Recognition of a Comamonas DUF3168 protein by a minibinder

A tryptophan on a loop, close to a helix near the start of the chain, is the most distinctive residue of the binding site on the DUF3168 domain-containing protein from Comamonas. A 69-residue minibinder approaches this site with the face of a beta sheet. The structures and binding changes described here are computed from predicted interfaces, and none is measured.

The target sequence is: MNPNLIDAALESHLLTLPGAPSIAWEDVAFTPTVGQAYLQVNQLRNTPIDHAESLDVREDRGILQVTVVHPAGSGKVAALDLAHKVAQHFALGTRLEFAGGAVTVYHSPDIGTAYPDEGWLRIPVSIRWTTA

The starting binder sequence is: GLTLKEAFLKKHYFVVAFVLENGNIVVLAYLIENGELVLIYEAAEGVSEETIEEAKRLAVEVFEEARRN

Co-folded model of the target and the binder:
């Protein structure tokens, strides 16, 4: 499947998140606003799975990584709340249908450990998707 | 009614989001093939067909502005 279709669909769905903060897209210029949370997006693609029983069927898999980047110094409750909202928006079974295919979230998103980074607190949310 | 919320242009696809006065959102995703937009994904829950068509017209204008820069 054309990887641009998959990426565009997933990123478009992220944009439908109610109250979403600014989003730093891969390879797009972004300047964080001091004191305001944002989401960092990375697309991590796995090796495609060719099914032996059906040579014409190809399954693509990958991870949409949405990292909550929140101003440090106020604890992590607000940052975790935003991470939870992202995870709920991509809950297990979320299916995005587009011209030429569909992508499905096949695991509950993983909310990772918060870690500090130069005045920011980062919480990665890993969203596992497949084209099967 | 429609206010541009966000747009980003990549080499092979373009995504644009508009927000309505009532808070509803239209998100449109396009492949870029030979300089042309091919609509591949639309998220417009709670949005009238007329407003969706207006958003598609505006999306083309946003795309043309983005690629001139």

At the start, the binder's first strand and the following loop lie against target W25, E26 and V28. Its second and third strands cover the target helix from N4 to T16, and its fourth reaches target F98 and A99. Each variant is made from and compared with the reference, meaning the best design so far.

Probably, F8Y leaves the binder holding the target more tightly, according to the prediction. On the first strand, binder F8 rests against target E11, W25 and V28. Tyrosine stays against W25 and V28 and forms a hydrogen bond to E11, so the gain plausibly comes from offering the carboxylate a hydroxyl while keeping the ring. Elsewhere, binder Y41 gains contact with target E97, while binder E6 and V15 lose their packing against target W25 and S12, respectively. This variant becomes the reference.

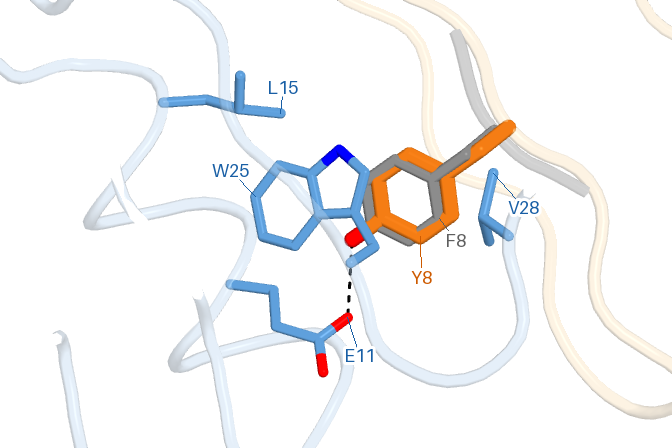
F8Y, with the old side chain in gray, the new one in orange, and target E11, L15, W25 and V28 in blue. Here and below, any dashes link polar atoms that lie close in one sampled model; the description keeps to bonds found in a majority of the models.

A43D in the binder is predicted to give a far poorer partner than the reference. Binder A43, on the fourth strand, only grazes target T16, and with aspartate the binder cannot be placed reliably. There may be too little room or water here for a charged group. Alanine stays.

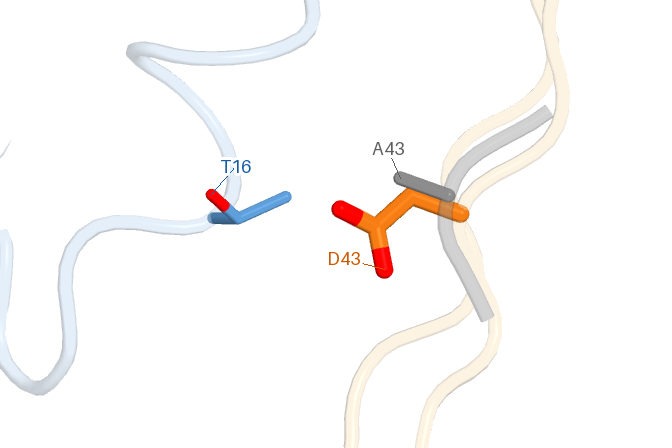
A43D beside target T16.

The Y8W variant, set against the reference, is a much weaker predicted binder. No dependable structure emerges to show what becomes of the tyrosine's contacts. The larger indole may fit poorly beside target W25 and V28, and it has no hydroxyl to offer target E11.

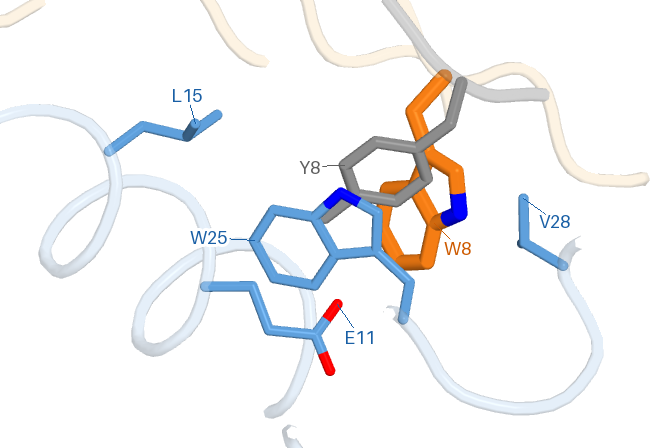
Y8W among target E11, L15, W25 and V28.

With Y8N present, the binder's hold on the target is expected to loosen. Asparagine preserves the hydrogen bond to target E11 and the contact with W25, but no longer reaches V28. Binder E6 and V15 pick up contacts, while binder Y41 loses target E97. The hydrogen bond alone seems insufficient without the ring's broad packing surface, and Y8 is retained.

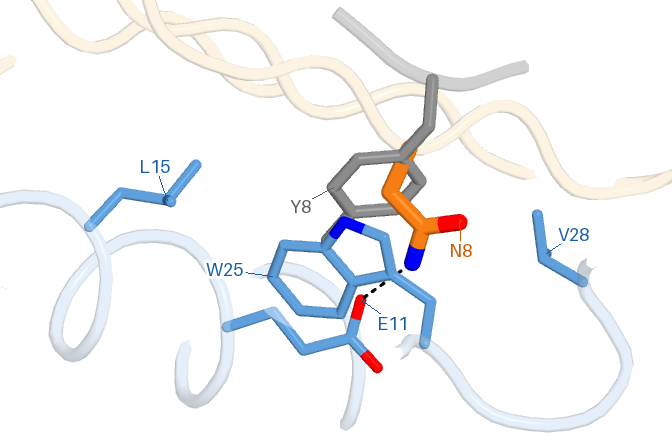
Y8N with target E11, L15, W25 and V28.

For L31S, the computed binding verdict is neutral. Binder L31, on the third strand, leans on target L5, which serine only brushes, and binder Y41 again loses target E97. These contacts appear dispensable in this setting, but nothing is gained and the reference keeps leucine.

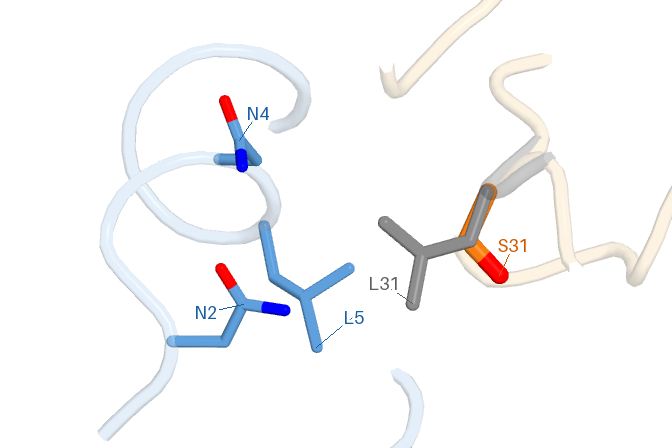
L31S near target N2, N4 and L5.

E6M probably leaves the binder attached much less tightly, as modelled. On the first strand, binder E6 lies against target L15 and hydrogen-bonds to target W25. The methionine variant yields no trustworthy complex. Its thioether is a poor hydrogen-bond acceptor, which suggests that nonpolar bulk cannot stand in for the bond to the tryptophan.

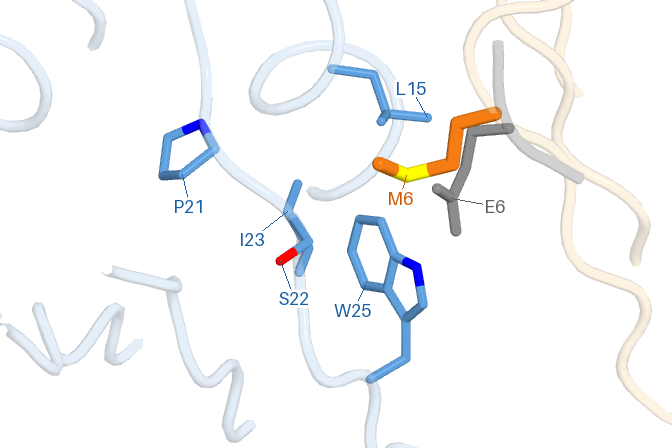
E6M with target L15, I23 and W25.

K10F in the binder is likely to bind far worse than the reference, by the computation. From its loop, binder K10 forms a salt bridge with target E11 and a hydrogen bond to the backbone of target E26. A phenylalanine side chain can do neither, a plausible reason for the loss, although the variant's position on the target is uncertain.

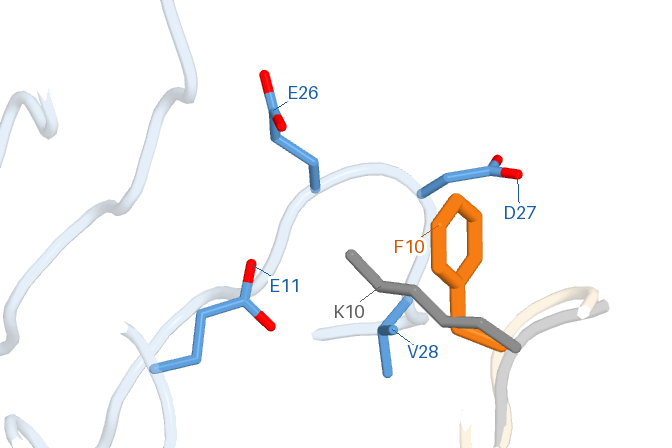
K10F, laid onto the earlier design's pose, with target E11, E26, D27 and V28.

Compared with the reference, the Y8R variant is computed to be a much weaker binder. Arginine could in principle pair with target E11, yet no convincing arrangement is found. Complementary charge apparently does not replace a tyrosine ring seated against target W25 and V28.

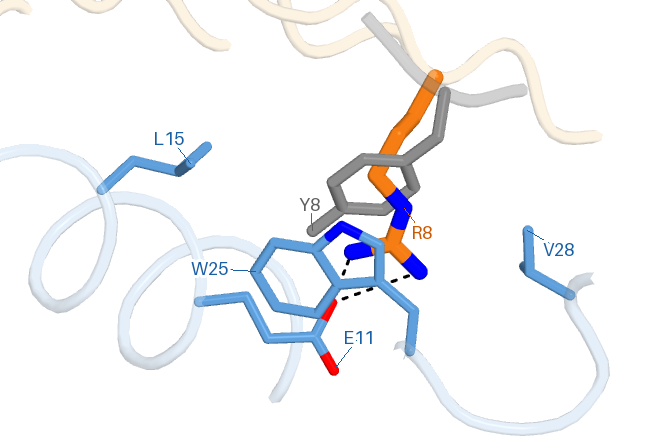
Y8R beside target E11, L15, W25 and V28.

Provided E6D is present, the binder's hold is predicted to tighten. Aspartate keeps both the contact with target L15 and the hydrogen bond to target W25, and binder A17 now also meets L15. Shortening the side chain by a methylene may let the sheet settle closer, with less flexibility to lose on binding. E6D joins F8Y in the reference.

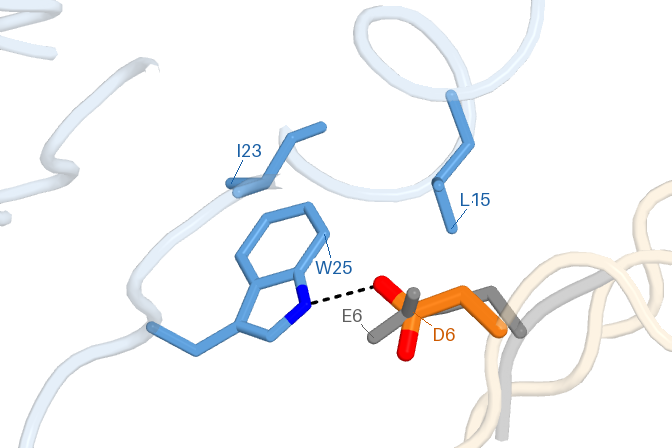
E6D with target L15, I23 and W25.

In the case of Y41K, the predicted verdict on binding is neutral. Binder Y41, on the fourth strand, touches target S12, E97 and F98, whereas lysine lies along target A9 and F98. Binder V15 regains target S12, and binder I25 loses target T16. The lysine's hydrocarbon stem may replace enough of the ring's packing to break even. The reference keeps tyrosine.

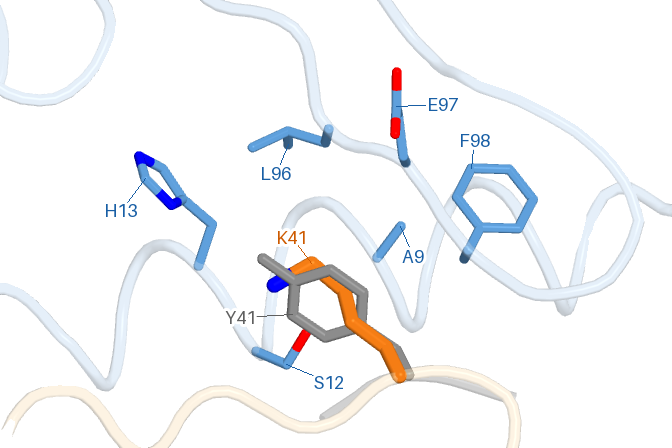
Y41K among target A9, S12, E97 and F98.

V27Y is expected to leave the binder gripping the target far less tightly. Binder V27, on the third strand, nestles against S12, L15 and T16 of the target helix. With tyrosine the binding geometry is unresolved, perhaps because so large a ring holds sheet and helix apart.

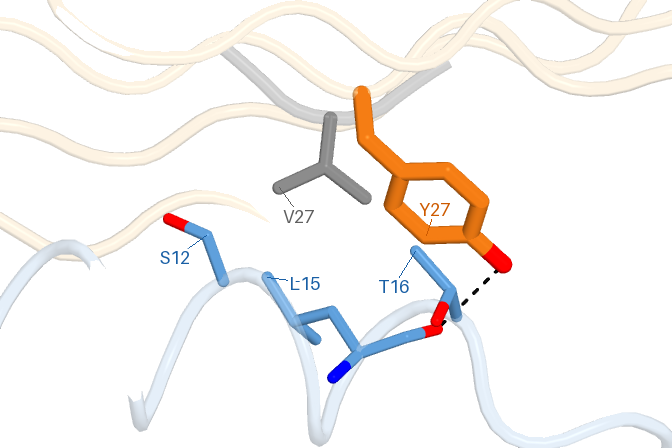
V27Y facing target S12, L15 and T16.

H12R in the binder gives a far poorer predicted partner than the reference. At this loop position, histidine and arginine both rest on target N4, and no other contact changes. The contacts do not explain the loss.

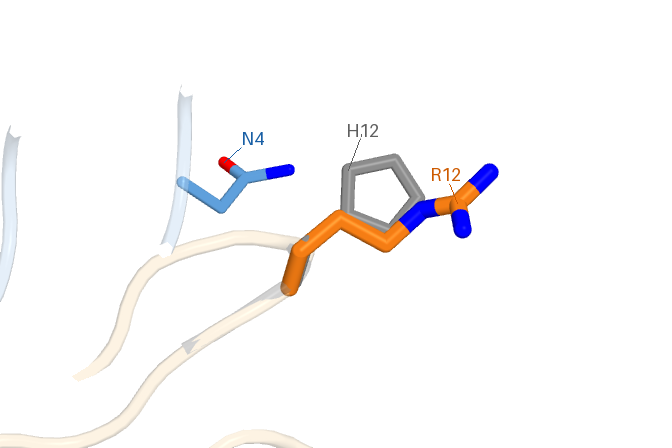
H12R beside target N4.

The Y13L variant, set against the reference, is a much weaker binder in the prediction. On the second strand, binder Y13 spreads across target N4, D7 and A8 and hydrogen-bonds to target E11. Leucine retains only A8, and binder H12 also loses target N4. A new hydrogen bond from binder K5 to the backbone of target L15 does not make up the difference. Ring and hydroxyl may both matter, but this replacement removes them together.

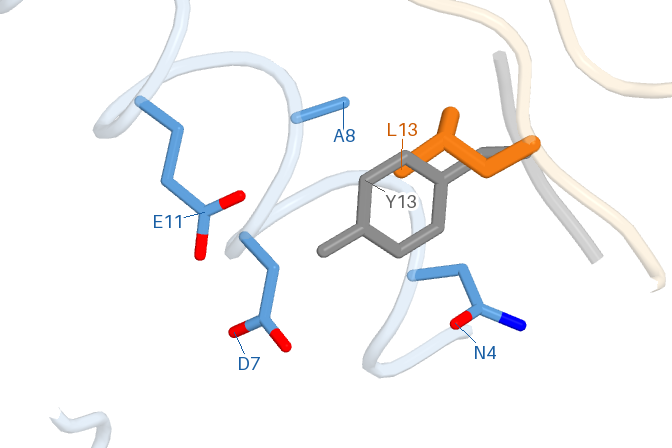
Y13L with target N4, D7, A8 and E11.

With I40T present, the binder's modelled hold on the target tightens. Binder I40, on the fourth strand, packs against target L5 and A99, and its backbone hydrogen-bonds to that of A99. Threonine keeps the backbone bond and the L5 contact but gives up the packing on A99. No new contact accounts for the gain, though a smaller, more polar residue that still favors a strand may suit this spot. I40T is carried into the reference.

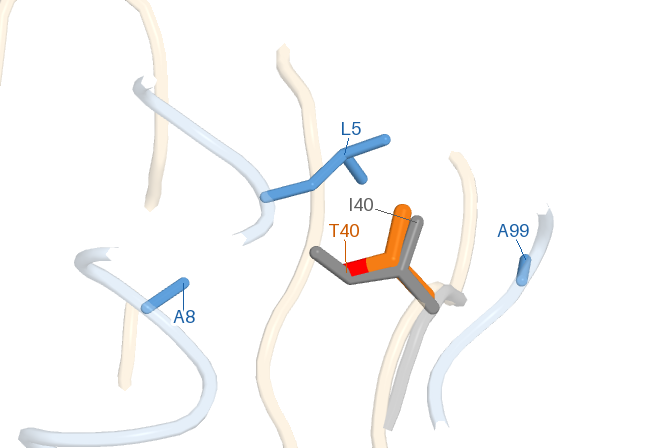
I40T near target L5, A8 and A99.

For T40W, the computed binding verdict is strongly unfavorable. Tryptophan extends beyond target L5 to A8, A9 and F98, but the backbone bond to target A99 disappears. Binder Y41 loses target A9 and F98, and binder Y13 stops packing against target E11, although binder K10 recovers its salt bridge there. The indole seems to win its contacts by displacing better ones.

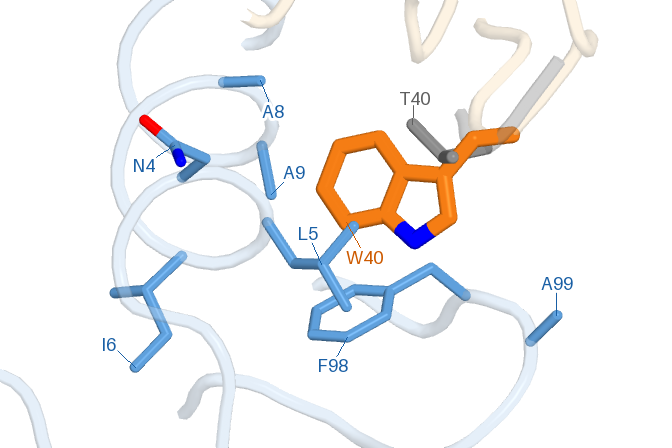
T40W among target L5, A8, A9, F98 and A99.

Probably, V27N leaves the binder much less tightly bound, the model predicts. No reliable complex is obtained to compare with the valine's fit against target S12, L15 and T16. Asparagine is close to valine in size, but polar and less suited to a strand. Taken with V27Y, this suggests that the position needs both compactness and a nonpolar surface.

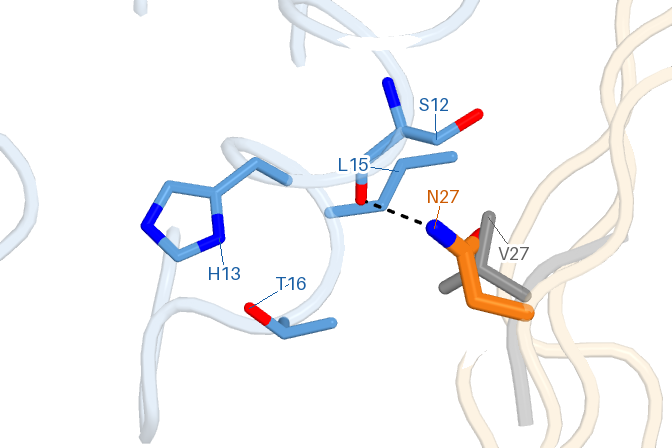
V27N facing target S12, H13, L15 and T16.

L31V in the binder is expected to bind more poorly than the reference. Leucine in this reference touches target N4 and L5, while valine reaches only L5. Lost reach is an incomplete explanation, since the still smaller serine is neutral in an earlier reference. Valine's branched shape or the intervening replacements may make the difference.

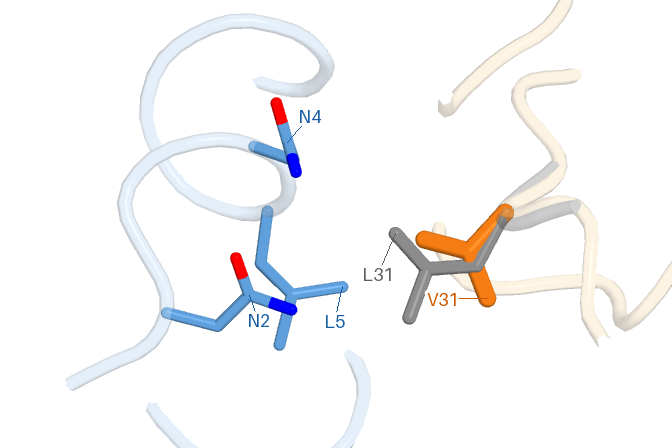
L31V near target N2, N4 and L5.

Set against the reference, the K10R variant is a weaker predicted binder. Binder K10 here hydrogen-bonds to the backbone of target E26, and arginine keeps that bond while also packing against E26. The contacts leave the decline unexplained, though the loop may accommodate a compact ammonium group better than a broad guanidinium. Lysine stays.

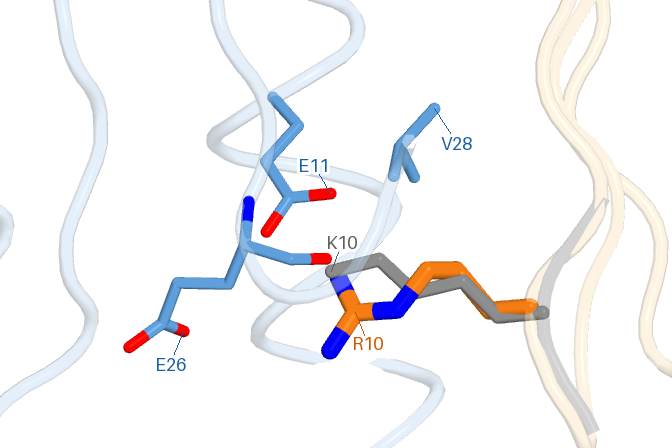
K10R with target E11, E26 and V28.

The best design overall carries E6D, F8Y and I40T. It is predicted to bind far better than the start, and its interface is modelled with confidence.

Its sequence is: GLTLKDAYLKKHYFVVAFVLENGNIVVLAYLIENGELVLTYEAAEGVSEETIEEAKRLAVEVFEEARRN

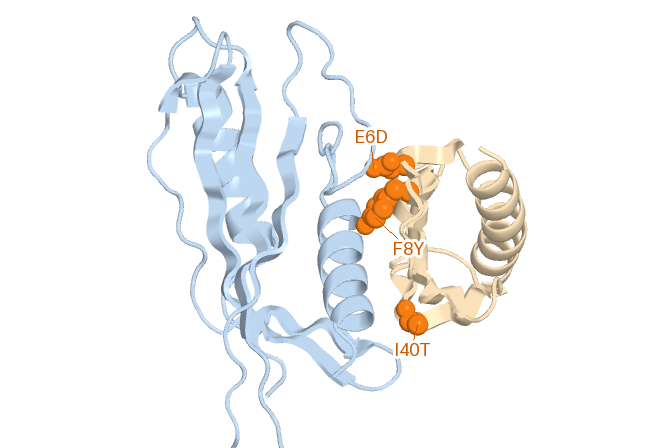
The whole final complex, with the target in pale blue, the binder in pale orange, and binder D6, Y8 and T40 as orange spheres.

The predictions favor a binder that combines close packing with well-placed hydrogen bonds around target W25 and E11. Binder position 6 does best with a short carboxylate that bonds to W25. Positions 8 and 13 call for tyrosines, whose rings lie on the target's loop and helix while both bond to E11. In the binder's loop, lysine is preferred at position 10, where it reaches the backbone of target E26, and histidine is preferred to arginine at position 12.

Along the target helix, the predictions favor a compact nonpolar valine at binder position 27, alanine over aspartate at 43, and threonine at 40 with its backbone bond to target A99 intact. Binder position 41 accepts tyrosine or lysine, and position 31 accepts leucine or serine more readily than valine. The changes to avoid are oversized side chains at binder positions 8, 27 and 40, a polar amide at 27, and nonpolar replacements for the hydrogen-bonding residues at 6, 10 and 13.